# Designing a minibinder against a chagasin family inhibitor

The target is a chagasin family peptidase inhibitor I42 from Paucidesulfovibrio: MKKTFHATLSIGILAVFLGTFAGSCDHTVLQGEIHSPDAELRVGEQVLLELHVPEEQKDIHNEYWLVTPQDAGSFLPEGGSGRCALFMALKPGTCTVKVRGFFRQTNPQPITSMELTIHP

The starting design is a helical minibinder of 90 residues: MSLEELEEELEGLSWDEVEEAFNEVSDQFLEAVEKVDDLDEFYQLADQFIDLVKVFKKVMYKLSKDPKKMIEIFIKFDQDVEELFDKREQ

The predicted pose of the binder on its target:
């Protein structure tokens, strides 16, 4: 309880303090391609996804991988950081995997997405 | 506090304590985003939140004894990330 309170308070203070920057805005539209060895999976199968970006965007950071619907699968921490994501299929159906990233101080839009099909 | 120091602090907590800490942090960030008009401020908050989510996922992966519970909480974390971005994308 005390540790939880302390950690929460510190994080809250940090967020408020950093939220008042006088910075420049960069509206660069990010581009990329998700490479997968297979676009069709069965429930329980895993696939390593790779994000490929143009050379001028090689400094993209803090990539975050998401799937819609969100219960279609899960991204496991074992896939390394950033450009690689280990996806585990959980539910039959068609889903969309997307990846977001930050480039300089740009809009954190989805960089790209791809469709996967999950079979029973 | 650095992300490394946060990770060390969280590793000293139980699964339930880490989950509660995340919910408190997530609520604070989602509320803060509602008050932000400036695009640069939003990106800084989003970047910080993503850093924190990754630390929480890493710690919960280390603490996990039940893969099903781990997957369920990761889905919840991803839902909060999506909610944060949904406030800007209408």

The site spans the target's N-terminal helix, a strand surface bearing Y64, L66, K98 and R100, and neighbouring loops that include N62, P77 and F102. Binder helices 3 and 4 lie across the strands and loops and supply most of the starting contacts. All structures and effects on binding described here are computed predictions, and none has been measured.

Each variant is made from, and compared with, the best design so far, called the working design. Target residues are labelled as such below, and all others belong to the binder.

## Helix 3 and the target's loops

The first variant makes the change Q44->R in helix 3, where the glutamine only grazes target F21. The modelled interaction stays about the same. The arginine rests against target T20 and F21, but contacts elsewhere both come and go, possibly cancelling any benefit. The change is not kept.

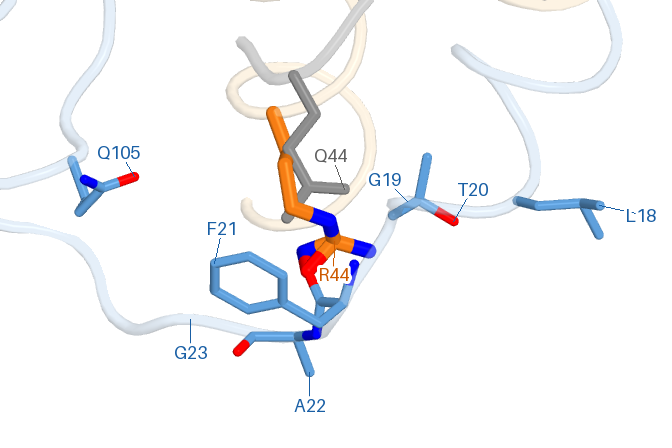
Q44->R near target T20, F21 and A22, with the old side chain in gray, the new one in orange and target residues in blue. In every panel, a dashed line is a polar contact in that particular model; the description keeps to bonds found in a majority of the models.

Q44->R is next combined with V53->A and I71->F. V53 in helix 3 lies against target Y64, and I71 in helix 4 against target M88 and L90. The modelled interaction gets much weaker. R44 hydrogen-bonds to the backbone of target F21 and F71 adds target S74 and L76, but target Y64 loses its contact with position 53 and its hydrogen bond from K57. Poorer support for that tyrosine is a plausible cause, though V53->A is not tested alone.

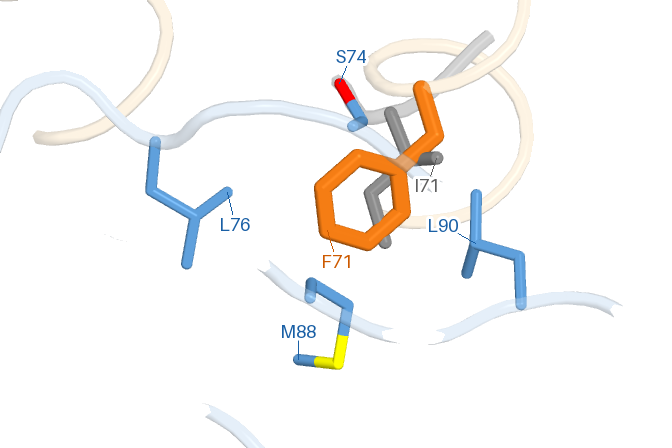
I71->F among target S74, L76, M88 and L90.

L45->N replaces a helix 3 leucine that has no lasting contact with the target. The result is a far weaker modelled interaction. The asparagine meets target F17, but the binder shifts, parting A46 from target F102 and V53 from target Y64. A hydrophobic side chain here may help keep helix 3 in position.

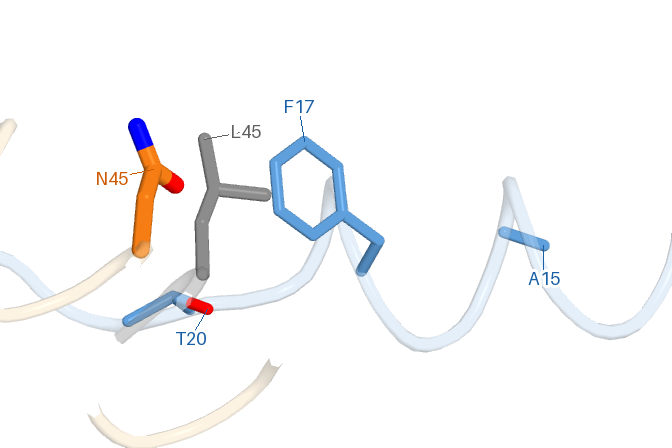
L45->N beside target A15, F17 and T20.

Earlier in the same helix, L39->N replaces a leucine that brushes target H27 and N107. The modelled interaction gets stronger, and this variant becomes the working design. N39 itself only skims target N107, while the binder settles differently, bringing Y43 against target H61 and F85 against target Y64 at the cost of some other packing. A polar residue may suit this rim better, although its own contacts do not explain the gain.

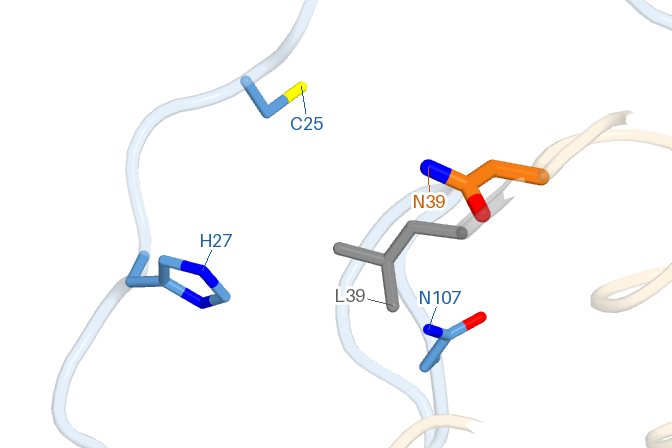
L39->N near target C25, H27 and N107.

## The strand surface and its borders

L6->K and E9->M in helix 1 come together with F85->L in helix 4. L6 has no steady partner, E9 lightly touches target F5, and F85 lies across target Y64, L66, R100 and P108. The modelled interaction weakens. Neither new helix 1 residue engages the target, and in a shifted pose L85 retains only target R100 and P108. That loss is visible, but the cause could equally be a disturbance of helix 1.

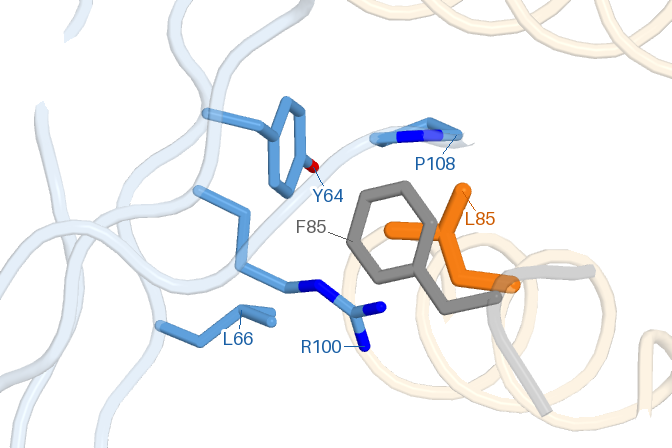
F85->L with target Y64, L66, R100 and P108.

Another variant combines D47->R, Y61->R and F74->L. D47 hydrogen-bonds to target N62 and touches target F102, Y61 hydrogen-bonds to target E78, and both Y61 and F74 lean on target P77. The modelled interaction becomes much weaker, and the binder can no longer be placed reliably. Reversing the charge at position 47 or removing the aromatic rings around the proline could each be responsible.

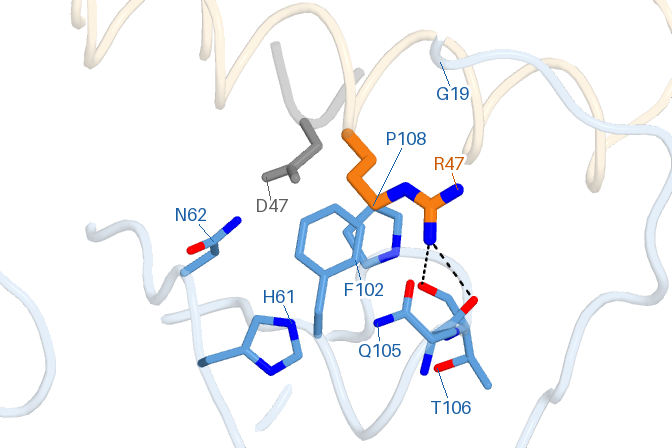
D47->R near target H61, N62 and F102.

L13->I, Y43->W and E89->Y alter widely separated positions. L13 touches target F5, and E89 forms a salt bridge with target R100. Y43 hydrogen-bonds to target H61 and the backbone of target R104 while resting on target F102 and Q105. Together the changes give a weaker modelled interaction. I13 keeps its partner, W43 lies instead along target T106, N107 and P108, and Y89 trades the salt bridge for hydrogen bonds to target N107 and Q109. The tryptophan's bulk or the lost charge pair may account for the decline.

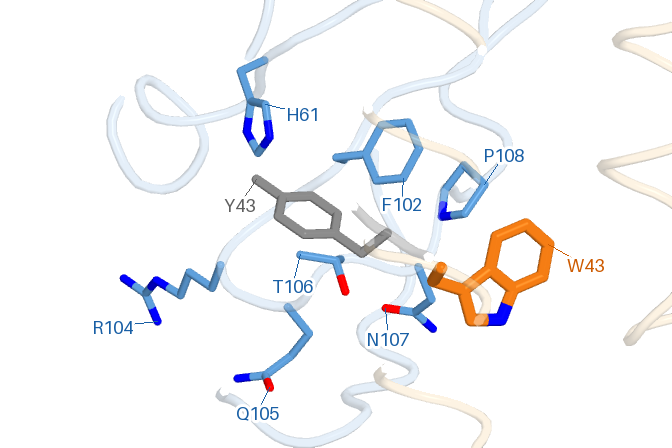
Y43->W beside target H61, F102 and the stretch from R104 to P108.

Q44->I is tried with K57->R and D78->N. Q44 now makes glancing contact with target V16, F17 and G19. K57 and D78 both hydrogen-bond to target Y64, and D78 also touches target L66. The modelled interaction weakens sharply, leaving no dependable pose to inspect. Even conservative replacements may upset the geometry around the tyrosine's hydroxyl, though the isoleucine could also contribute.

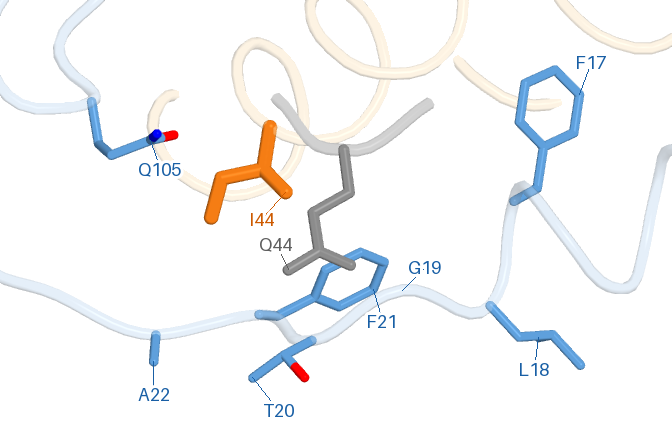
Q44->I near target F17, G19, T20 and F21.

The next changes are Y43->N, D51->S and I71->F. Y43 sits among target H61, F102, R104 and Q105, D51 hydrogen-bonds to target N62, and I71 now touches only target L90. This time the modelled interaction gets stronger, and all three changes join L39->N in the working design. N43 rests on target F102, S51 preserves the bond to target N62, and F71 spreads over target S74, L76, M88 and L90. The ring plausibly fills this largely hydrophobic patch better, but it also appeared in a much weaker variant, and no single change can take the credit.

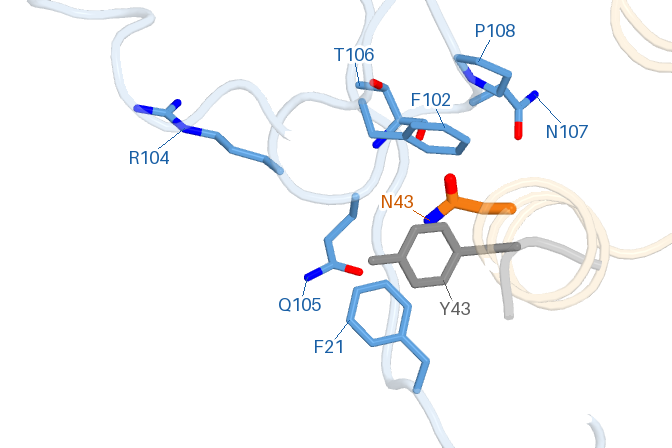
Y43->N with target F21, F102 and Q105.

## The edges of the interface

K58->L replaces a helix 3 lysine that just reaches target P77. A weaker modelled interaction follows. The leucine does settle against the proline, and N43 gains a hydrogen bond to the backbone of target Q105, but V25 leaves target I13. The contacts offer no clear explanation, and this edge may simply suit a charged side chain better.

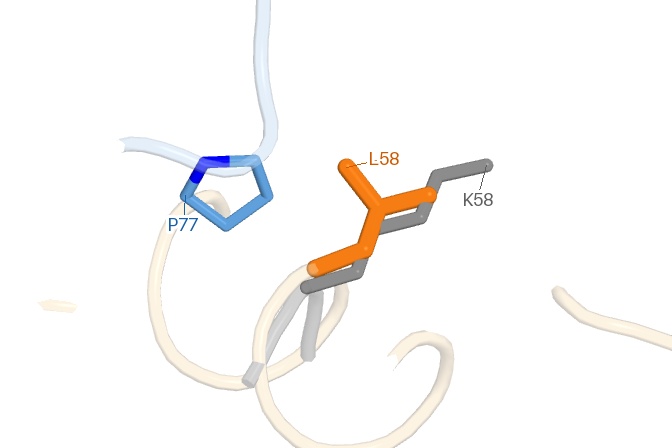
K58->L beside target P77.

In helix 1, E11->L removes a glutamate with no regular partner on the target. The modelled interaction is essentially unchanged, and the working design keeps E11. The leucine finds no partner either. V25 again leaves target I13, which suggests that this loss alone does not explain the previous result.

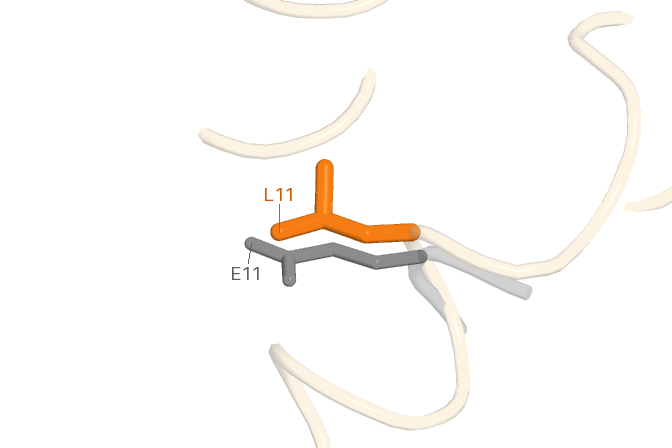
E11->L, with no target residue close enough to be drawn.

M1->S shortens the binder's first residue, which brushes target G12 and V16. It makes little difference to the modelled interaction and is not carried forward. The serine has no steady contact, so the methionine's light touch probably contributes little.

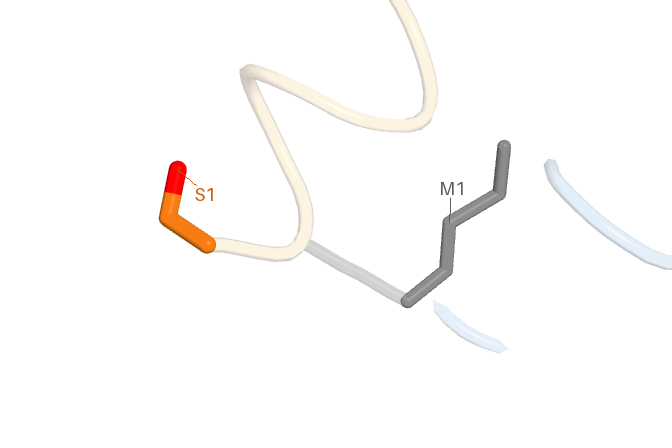
M1->S, with the old binder laid onto the new pose and no target residue near enough to draw.

At the other end of the chain, E89->D shortens the acid that pairs with target R100. The modelled interaction holds level, and E89 stays. Aspartate forms the same salt bridge, suggesting that either length of acidic side chain can reach the flexible arginine.

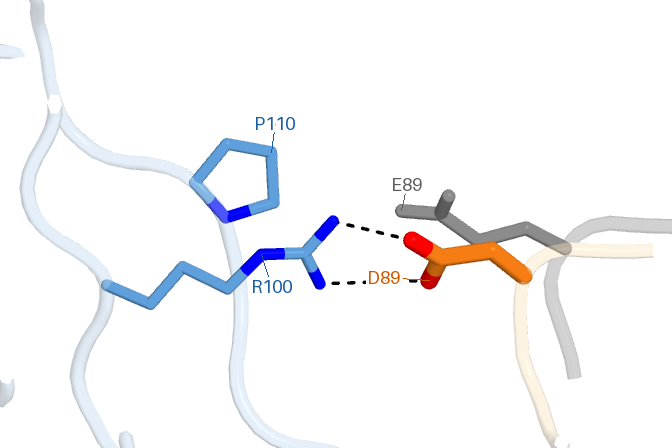
E89->D near target R100 and P110.

F42->Y adds a hydroxyl to a helix 3 ring lying against target N107. There is no appreciable change in the modelled interaction, so F42 remains. The tyrosine touches target P108 as well as N107, and this edge apparently accommodates either ring.

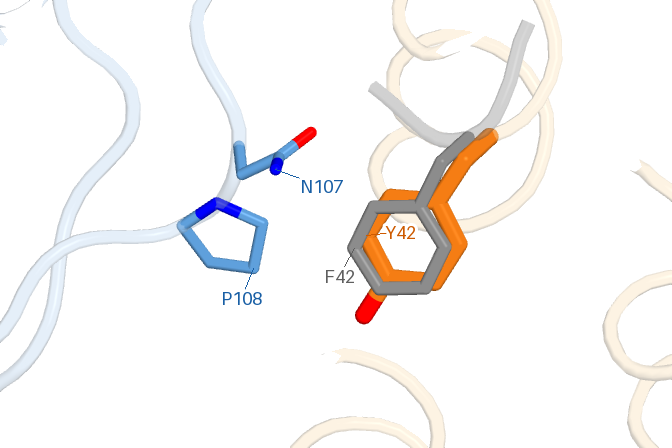
F42->Y beside target N107 and P108.

## The target's N-terminal helix and the strand surface

One variant combines M1->T, E9->N and E17->F. M1 skims target G12 and V16, E9 has no steady contact, and E17 in helix 2 grazes target K2. The modelled interaction gets far weaker, with no trustworthy placement of the binder. Such slight original contacts do not explain so large an effect. Removing the acidic residues might alter the binder's own helices or its attraction to the target's lysine-bearing N terminus.

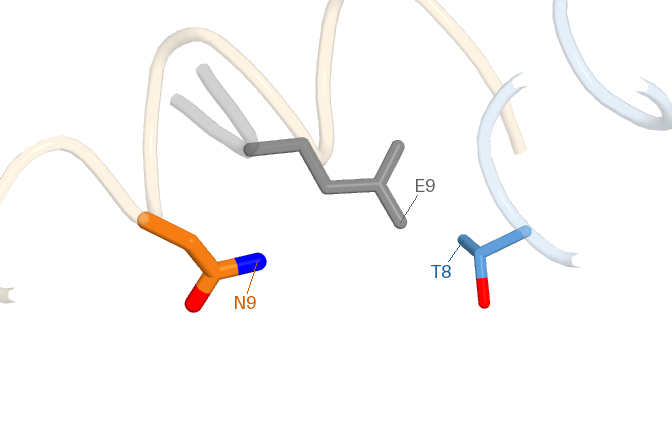
E9->N near target T8, with the variant laid onto the earlier design's pose.

L13->W, V25->Y and S51->Q each enlarge a side chain. L13 rests on target F5, V25 rests on target I13, and S51 hydrogen-bonds to target N62. The modelled interaction comes out weaker. W13 reaches target K2 as well as F5, Y25 moves to target L9, and Q51 gives up the hydrogen bond. Q79 also loses its bond to target Q70. The smaller residues probably fit better, although their separate contributions are unknown.

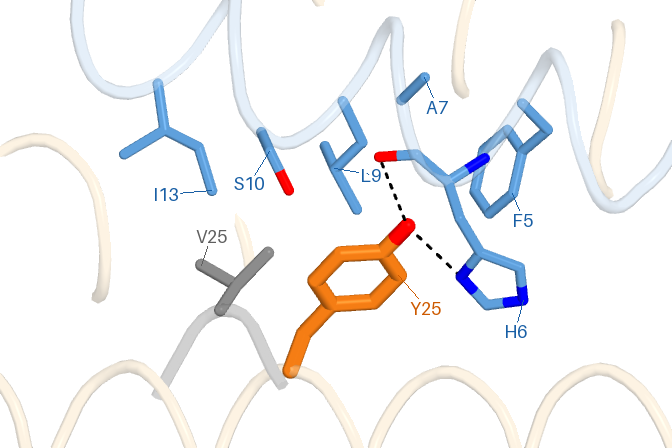
V25->Y along the target helix, near F5, H6, L9 and I13.

F85->L now returns alone, with the phenylalanine lying on target L66, R100 and P108. The modelled interaction is about as strong as before, and the change is not adopted. Leucine loses target L66, while D86 gains a salt bridge to target R100, perhaps in compensation. This points toward the helix 1 changes as the cause of the earlier decline with F85->L, though the working design has changed since then.

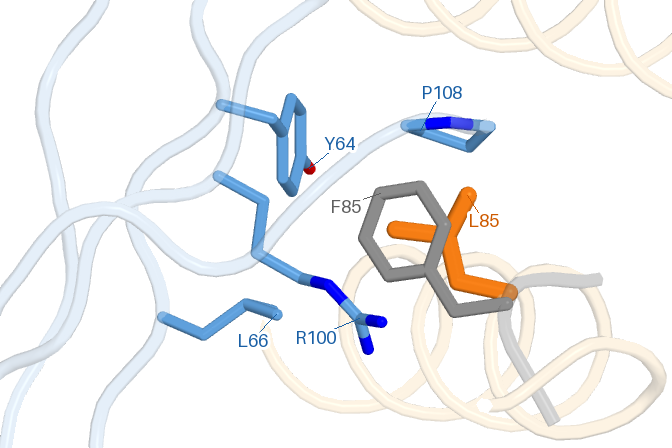
F85->L beside target L66, R100, P108 and Y64.

F29->A removes a helix 2 ring that sits against target F17. The modelled interaction becomes much weaker. Alanine still touches the same residue, but a methyl group covers far less surface than a phenyl ring. The likely loss is hydrophobic burial, either against the target or within the binder itself.

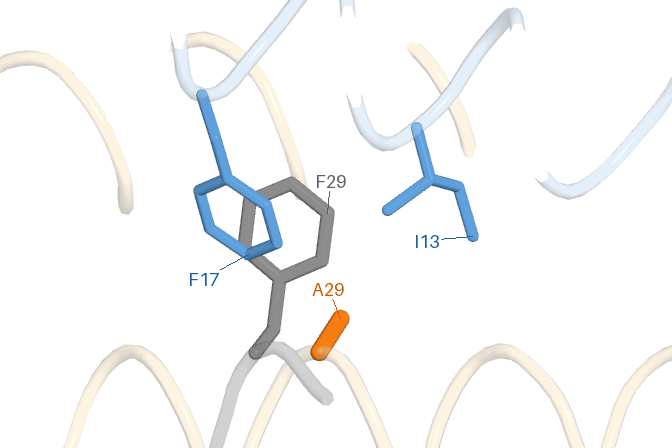
F29->A near target I13 and F17.

E9->Q, A21->R and Q44->R are made together. E9 has no stable partner, A21 in helix 2 nestles against target F5 and L9, and Q44 lies on target T20 and F21, hydrogen-bonding to the latter's backbone. The modelled interaction is far weaker, and no reliable pose emerges. A long, charged arginine probably fits poorly in the alanine's hydrophobic niche. Q44->R was tolerated alone in the starting design, but every variant that replaces E9 fares worse, so that change is also suspect.

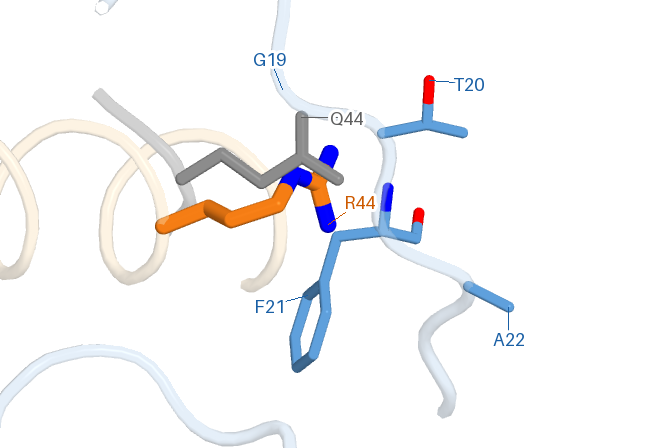
Q44->R near target G19, T20, F21 and A22, with the variant laid onto the earlier design's pose.

## The whole interface

The best design overall carries L39->N, Y43->N, D51->S and I71->F. Its modelled interaction is stronger than that of the starting design, and its interface is predicted with confidence.

Its sequence is: MSLEELEEELEGLSWDEVEEAFNEVSDQFLEAVEKVDDNDEFNQLADQFISLVKVFKKVMYKLSKDPKKMFEIFIKFDQDVEELFDKREQ

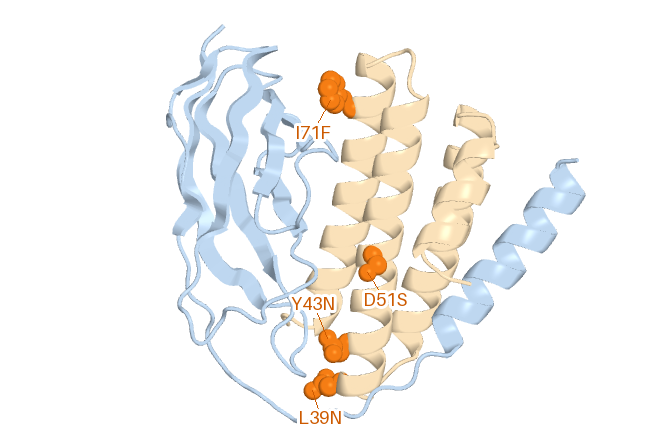
The final complex, with the target in pale blue, the binder in pale orange and the side chains that differ from the start as orange spheres.

The predictions favor a binder that surrounds target Y64 with both hydrophobic packing, from I50, V53 and V81, and hydrogen bonds, from K57 and D78. Target N62 takes polar partners in D47, S51 and K54, while target P77 is covered by the aromatic Y61 and F74. Acids at positions 82 and 89 pair with target K98 and R100, and aspartate serves about as well as glutamate at 89.

Along the target's N-terminal helix, the favored pattern is a large hydrophobic ring at position 29, with compact nonpolar residues at 21 and 25. At the rim, asparagine is preferred to leucine at 39. Small polar residues at 43 and 51 and phenylalanine at 71 are favored as a set. Positions 1, 11, 42 and 85 tolerate the single replacements tried.

The clearest changes to avoid, each tested alone, are shrinking F29 to alanine, replacing L45 with asparagine and replacing K58 with leucine. Combined changes also argue, less directly, against disturbing the partners of target Y64, N62 and P77, crowding the target's helix, or replacing E9. An added contact does not by itself strengthen the modelled interaction, so each change is best judged by how the whole interface responds.